Interviewer: The target is a LexA repressor DNA-binding domain-containing protein from Thermus.

Its sequence is: MTLSFLASLTAKRQETLKAFLVFLAREGRFPTGQELARTMGINPDSVWYRLRALSREGLVSRKGGVYTLTEKGLATVQALGSSVWKDDEEVQKALRLLGYGGAAEDKR

The starting nanobody is: QVQLVESGGALVQPGGSLRLSCAASGFASRTLSMRWYRQAPGKEREWVAGILIILGKTSYEDSVEGRFTISRDDARNTVYLQMNSLKPEDTAVYYCTKLALTEGGTRIERYWGQGTQVTVSS

Predicted complex (target, then binder):
């Protein structure tokens, strides 16, 4: 993942990708568009335009009624997590739940 | 048929080194993270080290940091735990675990290996 690509992501795209990461870590699955809208606190029509933008960048795709992060999308959220979002406690907790540090998750 | 197989456990003297391997087979989907856990007799299982596969970001439990190193070989679909400066307290069965997307790609699932015994004793 290049620094130039990360720098090209708008605030709205970053916010939406953060919501994907948080939802995946919390729920163990990818969200529907409605679930993503609820996670972000925006109306469903607005989330549709965000998902189209991310899909155009190759970061998300639709699969089985949900929206998934592509390989590029997963790499992007992980790179943002270690850079732009390094001080975001919610993101860092999400990364730990997905297997980066911490023991408590493995008993569940 | 998803399988994780640990290997490399042995009896070693204090101060010695071992390299554990965790080989994965039968996976049709993408790995998100790998972790090593250990369980000593009469104790609860504890986390040792982890790696986020796409970024390669690593983390370690405090008592092993500086002594243990987690690494990977994507071509062999294998993760390693290099253990240096081994102490009697490191005696345990070591387990690897993988967090991966399911075959359908919409859910995540955790897989466990069977474990490999490490004994540090003079």
């Amino acid at each position: 993942m290049t620094l130039s690509f990360l720098a090209s992501l708008t605030a709205k795209r970053q916010e939406t990708l953060k919501a994907f990461l948080v939802f995946l870590a919390r729920e163990g699955r990818f969200p529907t568009g409605q679930e993503l809208a609820r996670t972000m606190g925006i109306n469903p029509d607005s989330v549709w335009y965000r998902l189209r933008a991310l899909s155009r960048e190759g970061l998300v795709s639709r699969k089985g009624g949900v929206y998934t992060l592509t390989e590029k999308g997963l790499a992007t959220v992980q790179a943002l997590g270690s850079s732009v979002w390094k001080d975001d406690e919610e993101v860092q907790k999400a990364l730990r739940l997905l297997g980066y540090g911490g023991a408590a998750e493995d008993k569940r | 048929q998803v399988q994780l197989v640990e290997s490399g456990g042995a009896l070693v003297q204090p101060g010695g080194s071992l390299r554990l391997s965790c080989a994965a087979s039968g996976f049709a989907s993408r790995t998100l993270s790998m972790r090593w856990y250990r369980q000593a007799p009469g104790k609860e299982r504890e986390w040792v080290a982890g790696i986020l596969i796409i970024l390669g970001k690593t983390s370690y439990e405090d008592s092993v940091e500086g002594r243990f190193t987690i690494s990977r070989d994507d071509a062999r679909n294998t993760v390693y735990l290099q253990m240096n400066s081994l102490k009697p307290e490191d005696t345990a069965v070591y387990y690897c675990t993988k967090l991966a997307l399911t075959e359908g790609g919409t859910r995540i699932e955790r897989y466990w290996g069977q474990g490999t015994q490490v004994t540090v004793s003079s």

Designer: The structures and the effects on binding are all computed rather than measured, so they may be mistaken.

Interviewer: Numbering sequentially along each chain, is the binder substitution R35L a gain or a loss?

Designer: A predicted loss. R35 in CDR1 forms a salt bridge with target D106 and hydrogen bonds with the target backbone at R96, G99 and G101. Leucine can do neither and only rests against G99, while binder Y37 also loses its hydrogen bond to target D106. Losing this polar network probably explains the drop. The starting design remains the template, the best so far, on which the next mutant is built.

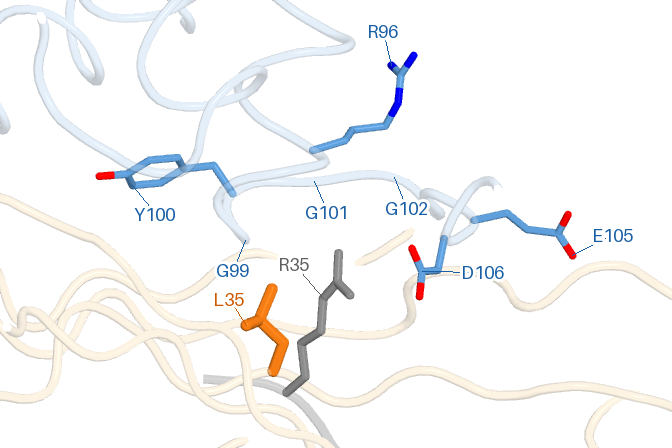
R35L is shown near target R96, G99, G101 and D106, with the old side chain gray, the new one orange and target residues blue. In every panel, a dashed line is a polar contact in that particular model; some don't hold up in repeat predictions, and the text doesn't count them.

Interviewer: Could T106Y with I108N give a tighter hold?

Designer: No, the predicted hold is far looser. In the template's CDR3, T106 and I108 form backbone hydrogen bonds with target F30 and G28 respectively, while T106 lies against target V66 and I108 against target L24. The mutant has no reliable placement. Polar asparagine may suit that greasy spot poorly, but either substitution could be responsible.

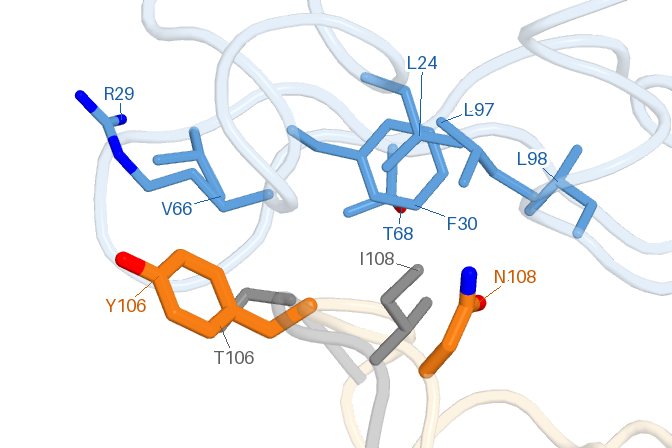
T106Y and I108N are shown near target L24, R29, F30 and V66.

Interviewer: Suppose I order I108F alone. Does it bind better or worse than the template?

Designer: Far worse, by prediction. Isoleucine fits against target L24 and G28, whereas this mutant cannot be placed with confidence. Phenylalanine is also hydrophobic, so I suspect its broad, rigid ring is too much for the space.

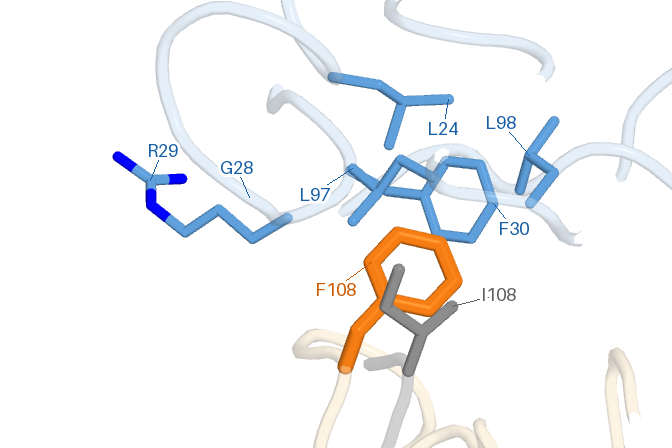
I108F is shown near target L24, G28, F30 and L98.

Interviewer: Does S33A with T106I bring about stronger binding?

Designer: No, predicted binding roughly matches the template, which stays. In CDR1, alanine keeps serine's contact with target G99 but lacks the hydroxyl that bonds to the backbone of target L98. In CDR3, isoleucine keeps threonine's contacts and also reaches target K63. Binder Y37 loses touch with target D106. Gains and losses may cancel, or each may matter little.

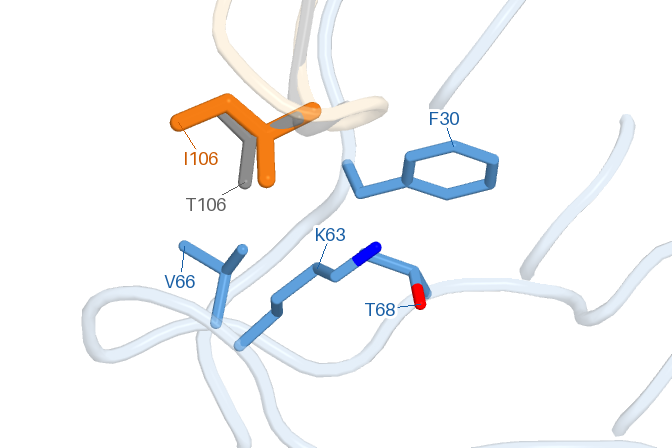
T106I is shown near target F30, K63, V66 and T68.

Interviewer: Is T106L with I108Y a gain or a loss, in your view?

Designer: A loss, as modelled. The template's backbone pairing with target F30 and G28 gives way to an uncertain arrangement. A ring at binder position 108 is a plausible cause, given I108F, though this pair does not separate the substitutions.

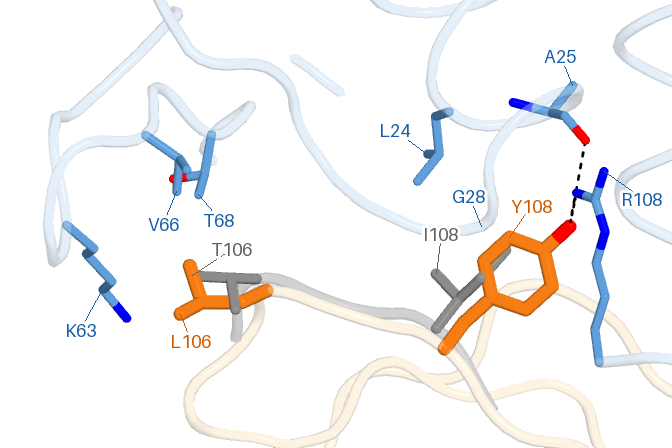
I108Y and T106L are shown near target L24, G28, K63 and V66.

Interviewer: Could T58M tighten the hold?

Designer: No, the expected hold stays similar. Neither threonine nor methionine makes a lasting target contact from this CDR2 position, so the longer side chain seems to have nothing to offer. The template keeps T58.

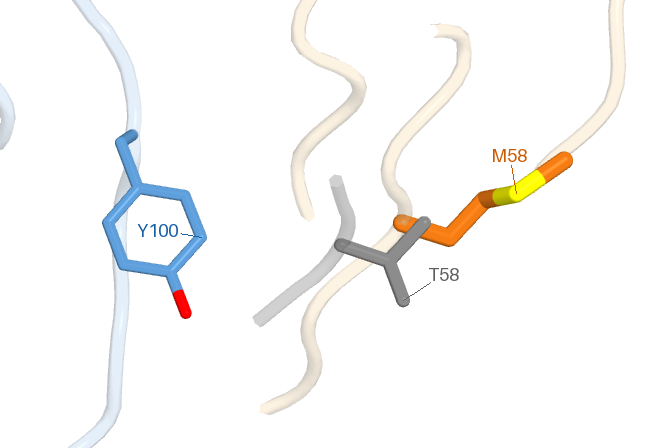
T58M is shown with target Y100.

Interviewer: Would an L32W mutant bind better or worse?

Designer: Worse; predicted binding drops. L32 in CDR1 lies against target L74, a simple hydrophobic contact. With tryptophan there is no dependable bound structure to inspect, so crowding by the large ring is only an inference.

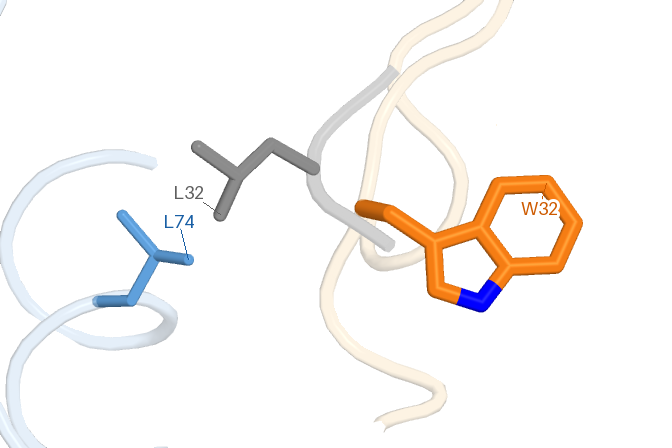
L32W is shown beside target L74.

Interviewer: Does L101R make binding stronger?

Designer: No, binding is predicted to weaken. L101 in CDR3 leans on the ring of target F30. The mutant's placement is unresolved, but a long, charged side chain plausibly makes a poor replacement for leucine at that nonpolar contact.

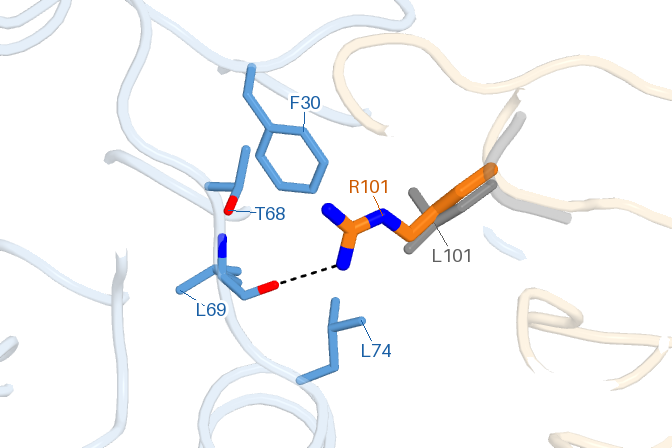
L101R is shown near target F30, T68, L69 and L74.

Interviewer: Is S33Q with G105Y a gain or a loss?

Designer: A large predicted loss. Binder S33 sits close to the target backbone at L98 and G99, and G105 in CDR3 just grazes target F30, K63 and T68. Both substitutions add bulk, and no convincing complex emerges. Glutamine might crowd the interface, or the loop might need glycine's flexibility.

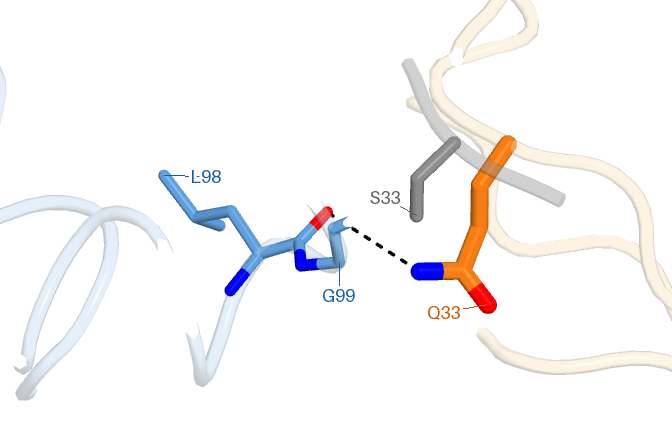
S33Q is shown beside target L98 and G99.

Interviewer: Could R35Q with I54N grip the target more tightly?

Designer: No, the modelled grip is looser, and the new contacts are too uncertain to read. Glutamine lacks the charge for R35's salt bridge with target D106. Asparagine puts a polar group where I54 of CDR2 meets the nonpolar target residues L74 and A75. Either could cost binding.

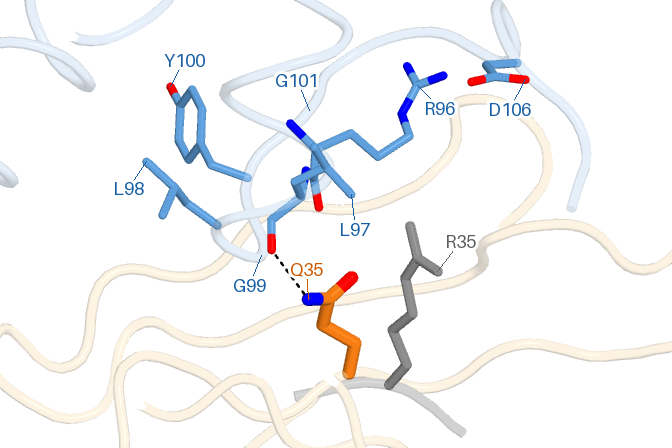
R35Q is shown near target R96, G99, G101 and D106.

Interviewer: I'm deciding whether to order I108L. Is it better or worse than the template?

Designer: Better; predicted binding improves, and this mutant becomes the template. Like isoleucine, leucine touches target L24 and G28 and keeps the backbone hydrogen bond with G28, so the contacts do not explain the gain. Branching one carbon farther from the backbone may let it sit more comfortably.

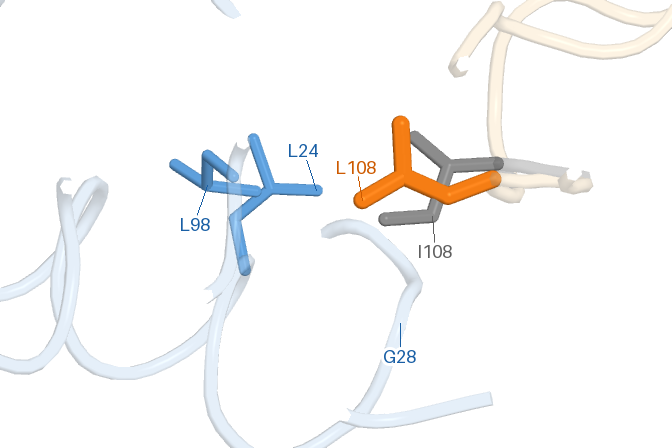
I108L is shown near target L24, G28 and L98.

Interviewer: Does L99W bring stronger binding than this new template has?

Designer: No, computed binding weakens. L99 in CDR3 rests against target L98. Tryptophan keeps that contact and adds a hydrogen bond to the backbone of target L97, but binder L55 parts from target A79. The ring may shift the binder enough to outweigh the added bond.

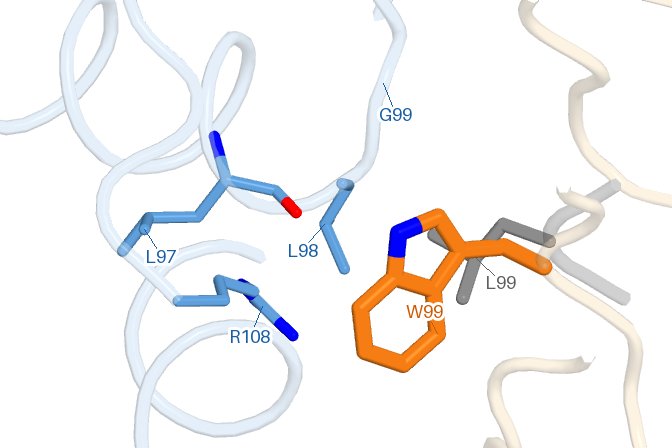
L99W is shown near target L97, L98 and G99.

Interviewer: Would you call L32T a gain or a loss?

Designer: A large loss, by prediction. In the current template, L32 only brushes target L24 and L98, yet the mutant finds no clear position on the target. Such light contacts hardly explain that. Since tryptophan also fares poorly, leucine's size and hydrophobicity may help shape CDR1.

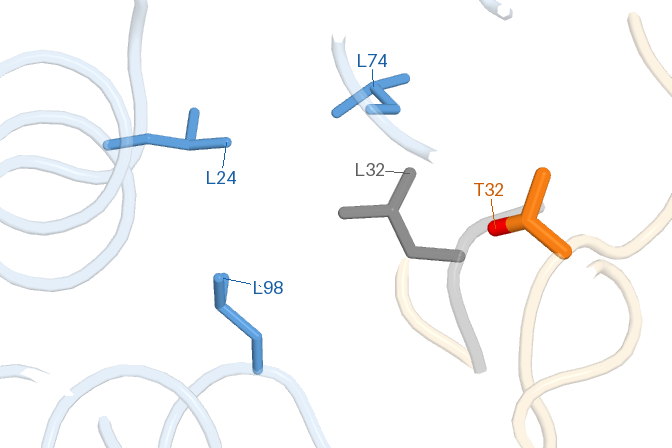
L32T is shown laid onto the earlier design's pose, near target L24, L74 and L98.

Interviewer: Could R107E give a tighter hold?

Designer: No, the predicted hold stays similar. R107 in CDR3 lies against target R29, bringing positive charges close together. Glutamate removes that pairing and keeps the contact, but shows no salt bridge. The repulsion apparently costs little, perhaps because water screens it.

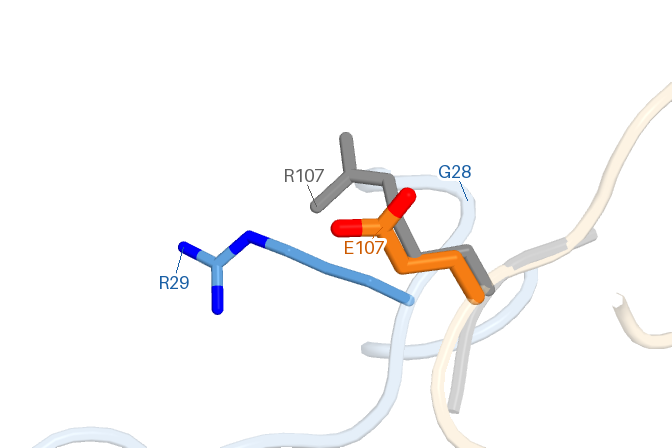
R107E is shown beside target G28 and R29.

Interviewer: And if I order R107Q, is that better or worse?

Designer: Neither; expected binding is about the same. Glutamine also lies against target R29, while binder framework residue W47 loses contact with target A103. Positive, negative and neutral side chains fare alike, suggesting that charge matters little here. The template keeps R107.

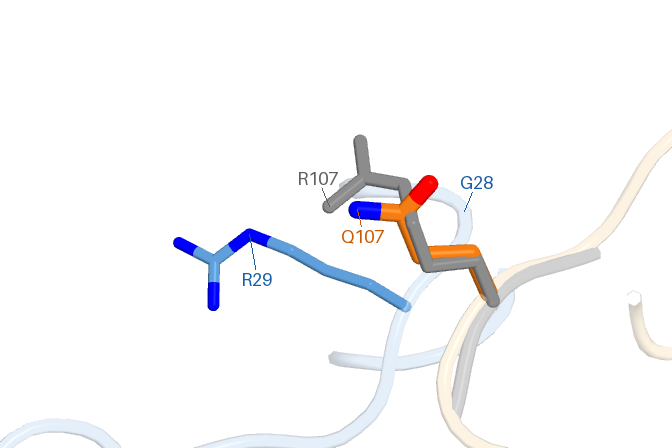
R107Q is shown beside target G28 and R29.

Interviewer: Does L52F bring about stronger binding?

Designer: Yes, stronger binding is predicted. In CDR2, L52 meets only target Y100, whereas phenylalanine spreads across target Q78, L98, G99 and Y100. Elsewhere, binder T106 and R110 gain contacts with target K63 and D106 respectively, while binder W47 and L55 lose theirs with target A103 and A79. The flat ring probably fills space that leucine leaves open. F52 joins L108 in the template.

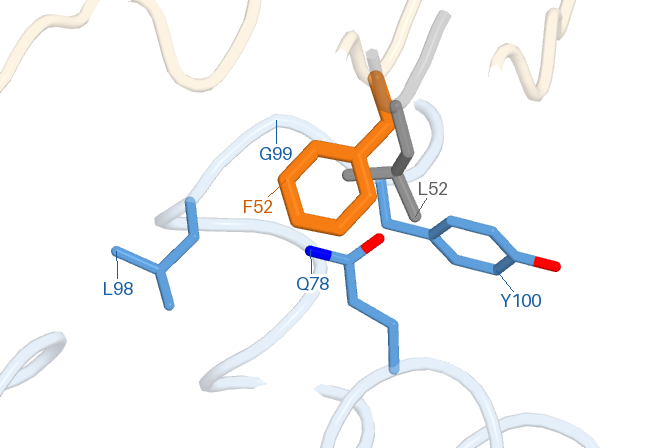
L52F is shown near target Q78, L98, G99 and Y100.

Interviewer: Is R30L with G104D a gain or a loss?

Designer: A predicted gain, and both substitutions enter the template. Beforehand, R30 in CDR1 only skims target L69, T70, E71 and L74, while leucine settles against E71. In CDR3, G104's backbone hydrogen bond to target K63 gives way to a glancing contact from aspartate. The charges of binder R107 and target R29 are also no longer close. Snugger packing or a loose attraction to the lysine might help, but neither substitution can take the credit alone.

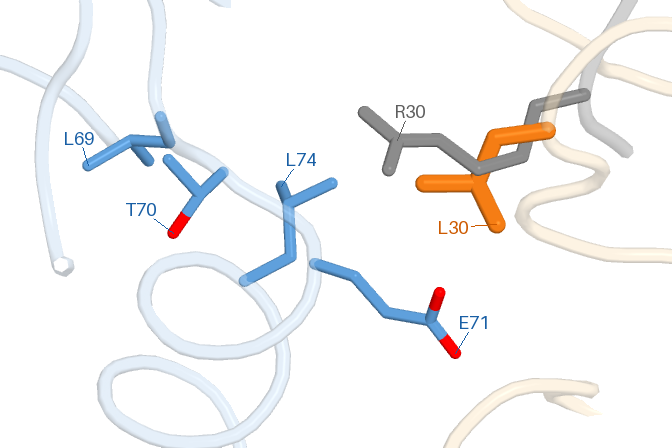
R30L is shown near target L69, T70, E71 and L74.

Interviewer: Could I54F tighten the hold?

Designer: No, the computed hold is looser. Phenylalanine keeps isoleucine's contacts with target L74 and A75 and adds E71 on the same helix, and binder F52 reaches target L95. The charge of binder R107 again approaches target R29, though that seems minor given the R107 mutants. The contacts offer no clear explanation; a ring may simply fit this helix face less well.

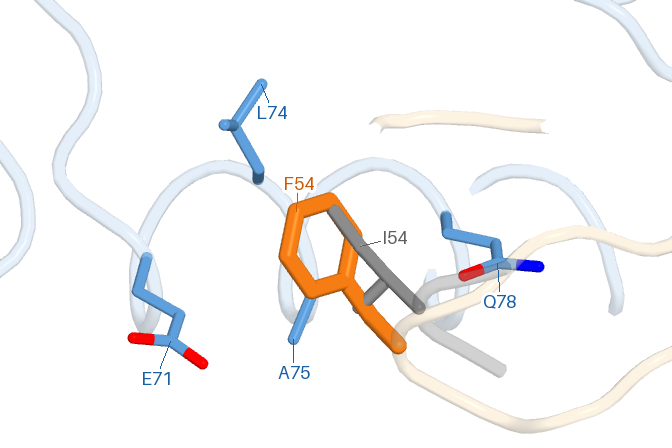
I54F is shown near target E71, L74, A75 and Q78.

Interviewer: Would L101V with L108F bind better or worse than the template?

Designer: Far worse; predicted binding drops sharply. The template's L101 meets target F30 and its L108 meets target L24 and G28, but the mutant has no trustworthy placement. Valine may be too short to reach F30, and phenylalanine at 108 echoes I108F. Their shares of the loss are unknown.

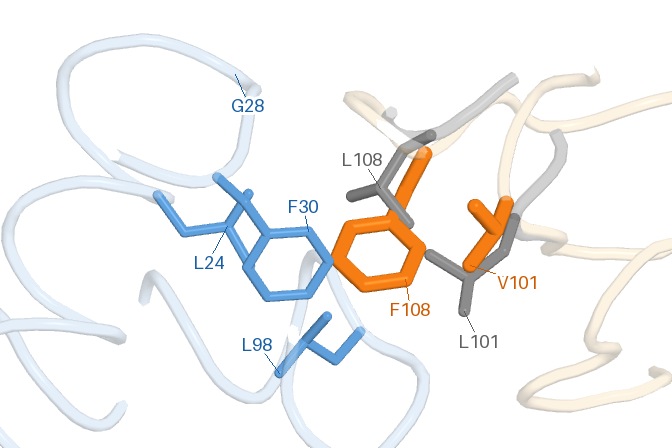
L108F and L101V are shown near target L24, G28, F30 and L98.

Interviewer: Which design ranks best overall?

Designer: The one carrying R30L, L52F, G104D and I108L. It is predicted to bind far better than the start, with moderate confidence in the modelled interface.

Its sequence is: QVQLVESGGALVQPGGSLRLSCAASGFASLTLSMRWYRQAPGKEREWVAGIFIILGKTSYEDSVEGRFTISRDDARNTVYLQMNSLKPEDTAVYYCTKLALTEDGTRLERYWGQGTQVTVSS

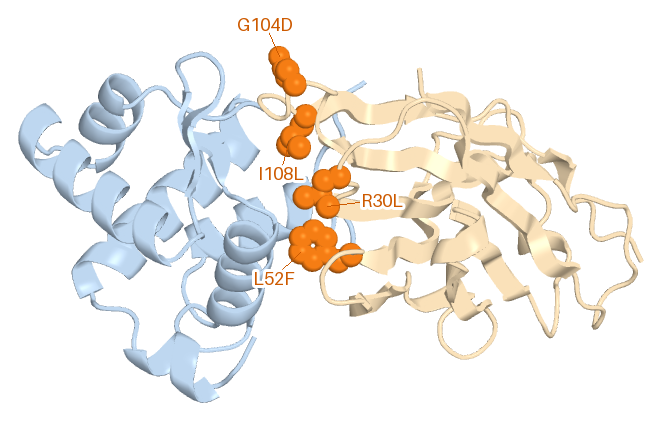
The whole final complex is shown with the target pale blue, the binder pale orange and the side chains that differ from the start as orange spheres.

Interviewer: What does this target want from a binder?

Designer: The predictions favor a polar anchor flanked by hydrophobic side chains of well-matched size. Binder R35 supplies the anchor, pairing with target D106 and bonding to the target backbone at R96 and G101. Binder S33, Y37 and S59 add hydrogen bonds along the same stretch, although a mutant lacking those of S33 and Y37 holds level. Beside them, an aromatic ring at binder position 52 is favored for covering target Q78 and L98 through Y100.

Elsewhere they favor medium-sized aliphatic side chains on the binder: L108 against target L24 and G28, L101 against target F30, L99 against target L98, and I54 against target L74 and A75. CDR3 pairs its backbone with target G28 and F30. Binder L32 is worth keeping despite its light contact, and L30 and D104 are favored as a pair. Positions 58 and 107 tolerate the substitutions tried.

The predictions argue against replacing R35 with leucine, putting large rings at binder positions 32, 54, 99 or 108, or trading the leucines at 32 and 101 for polar or charged residues. Extra contacts alone do not ensure better predicted binding, and bulk appears to pay only where the target has room for it.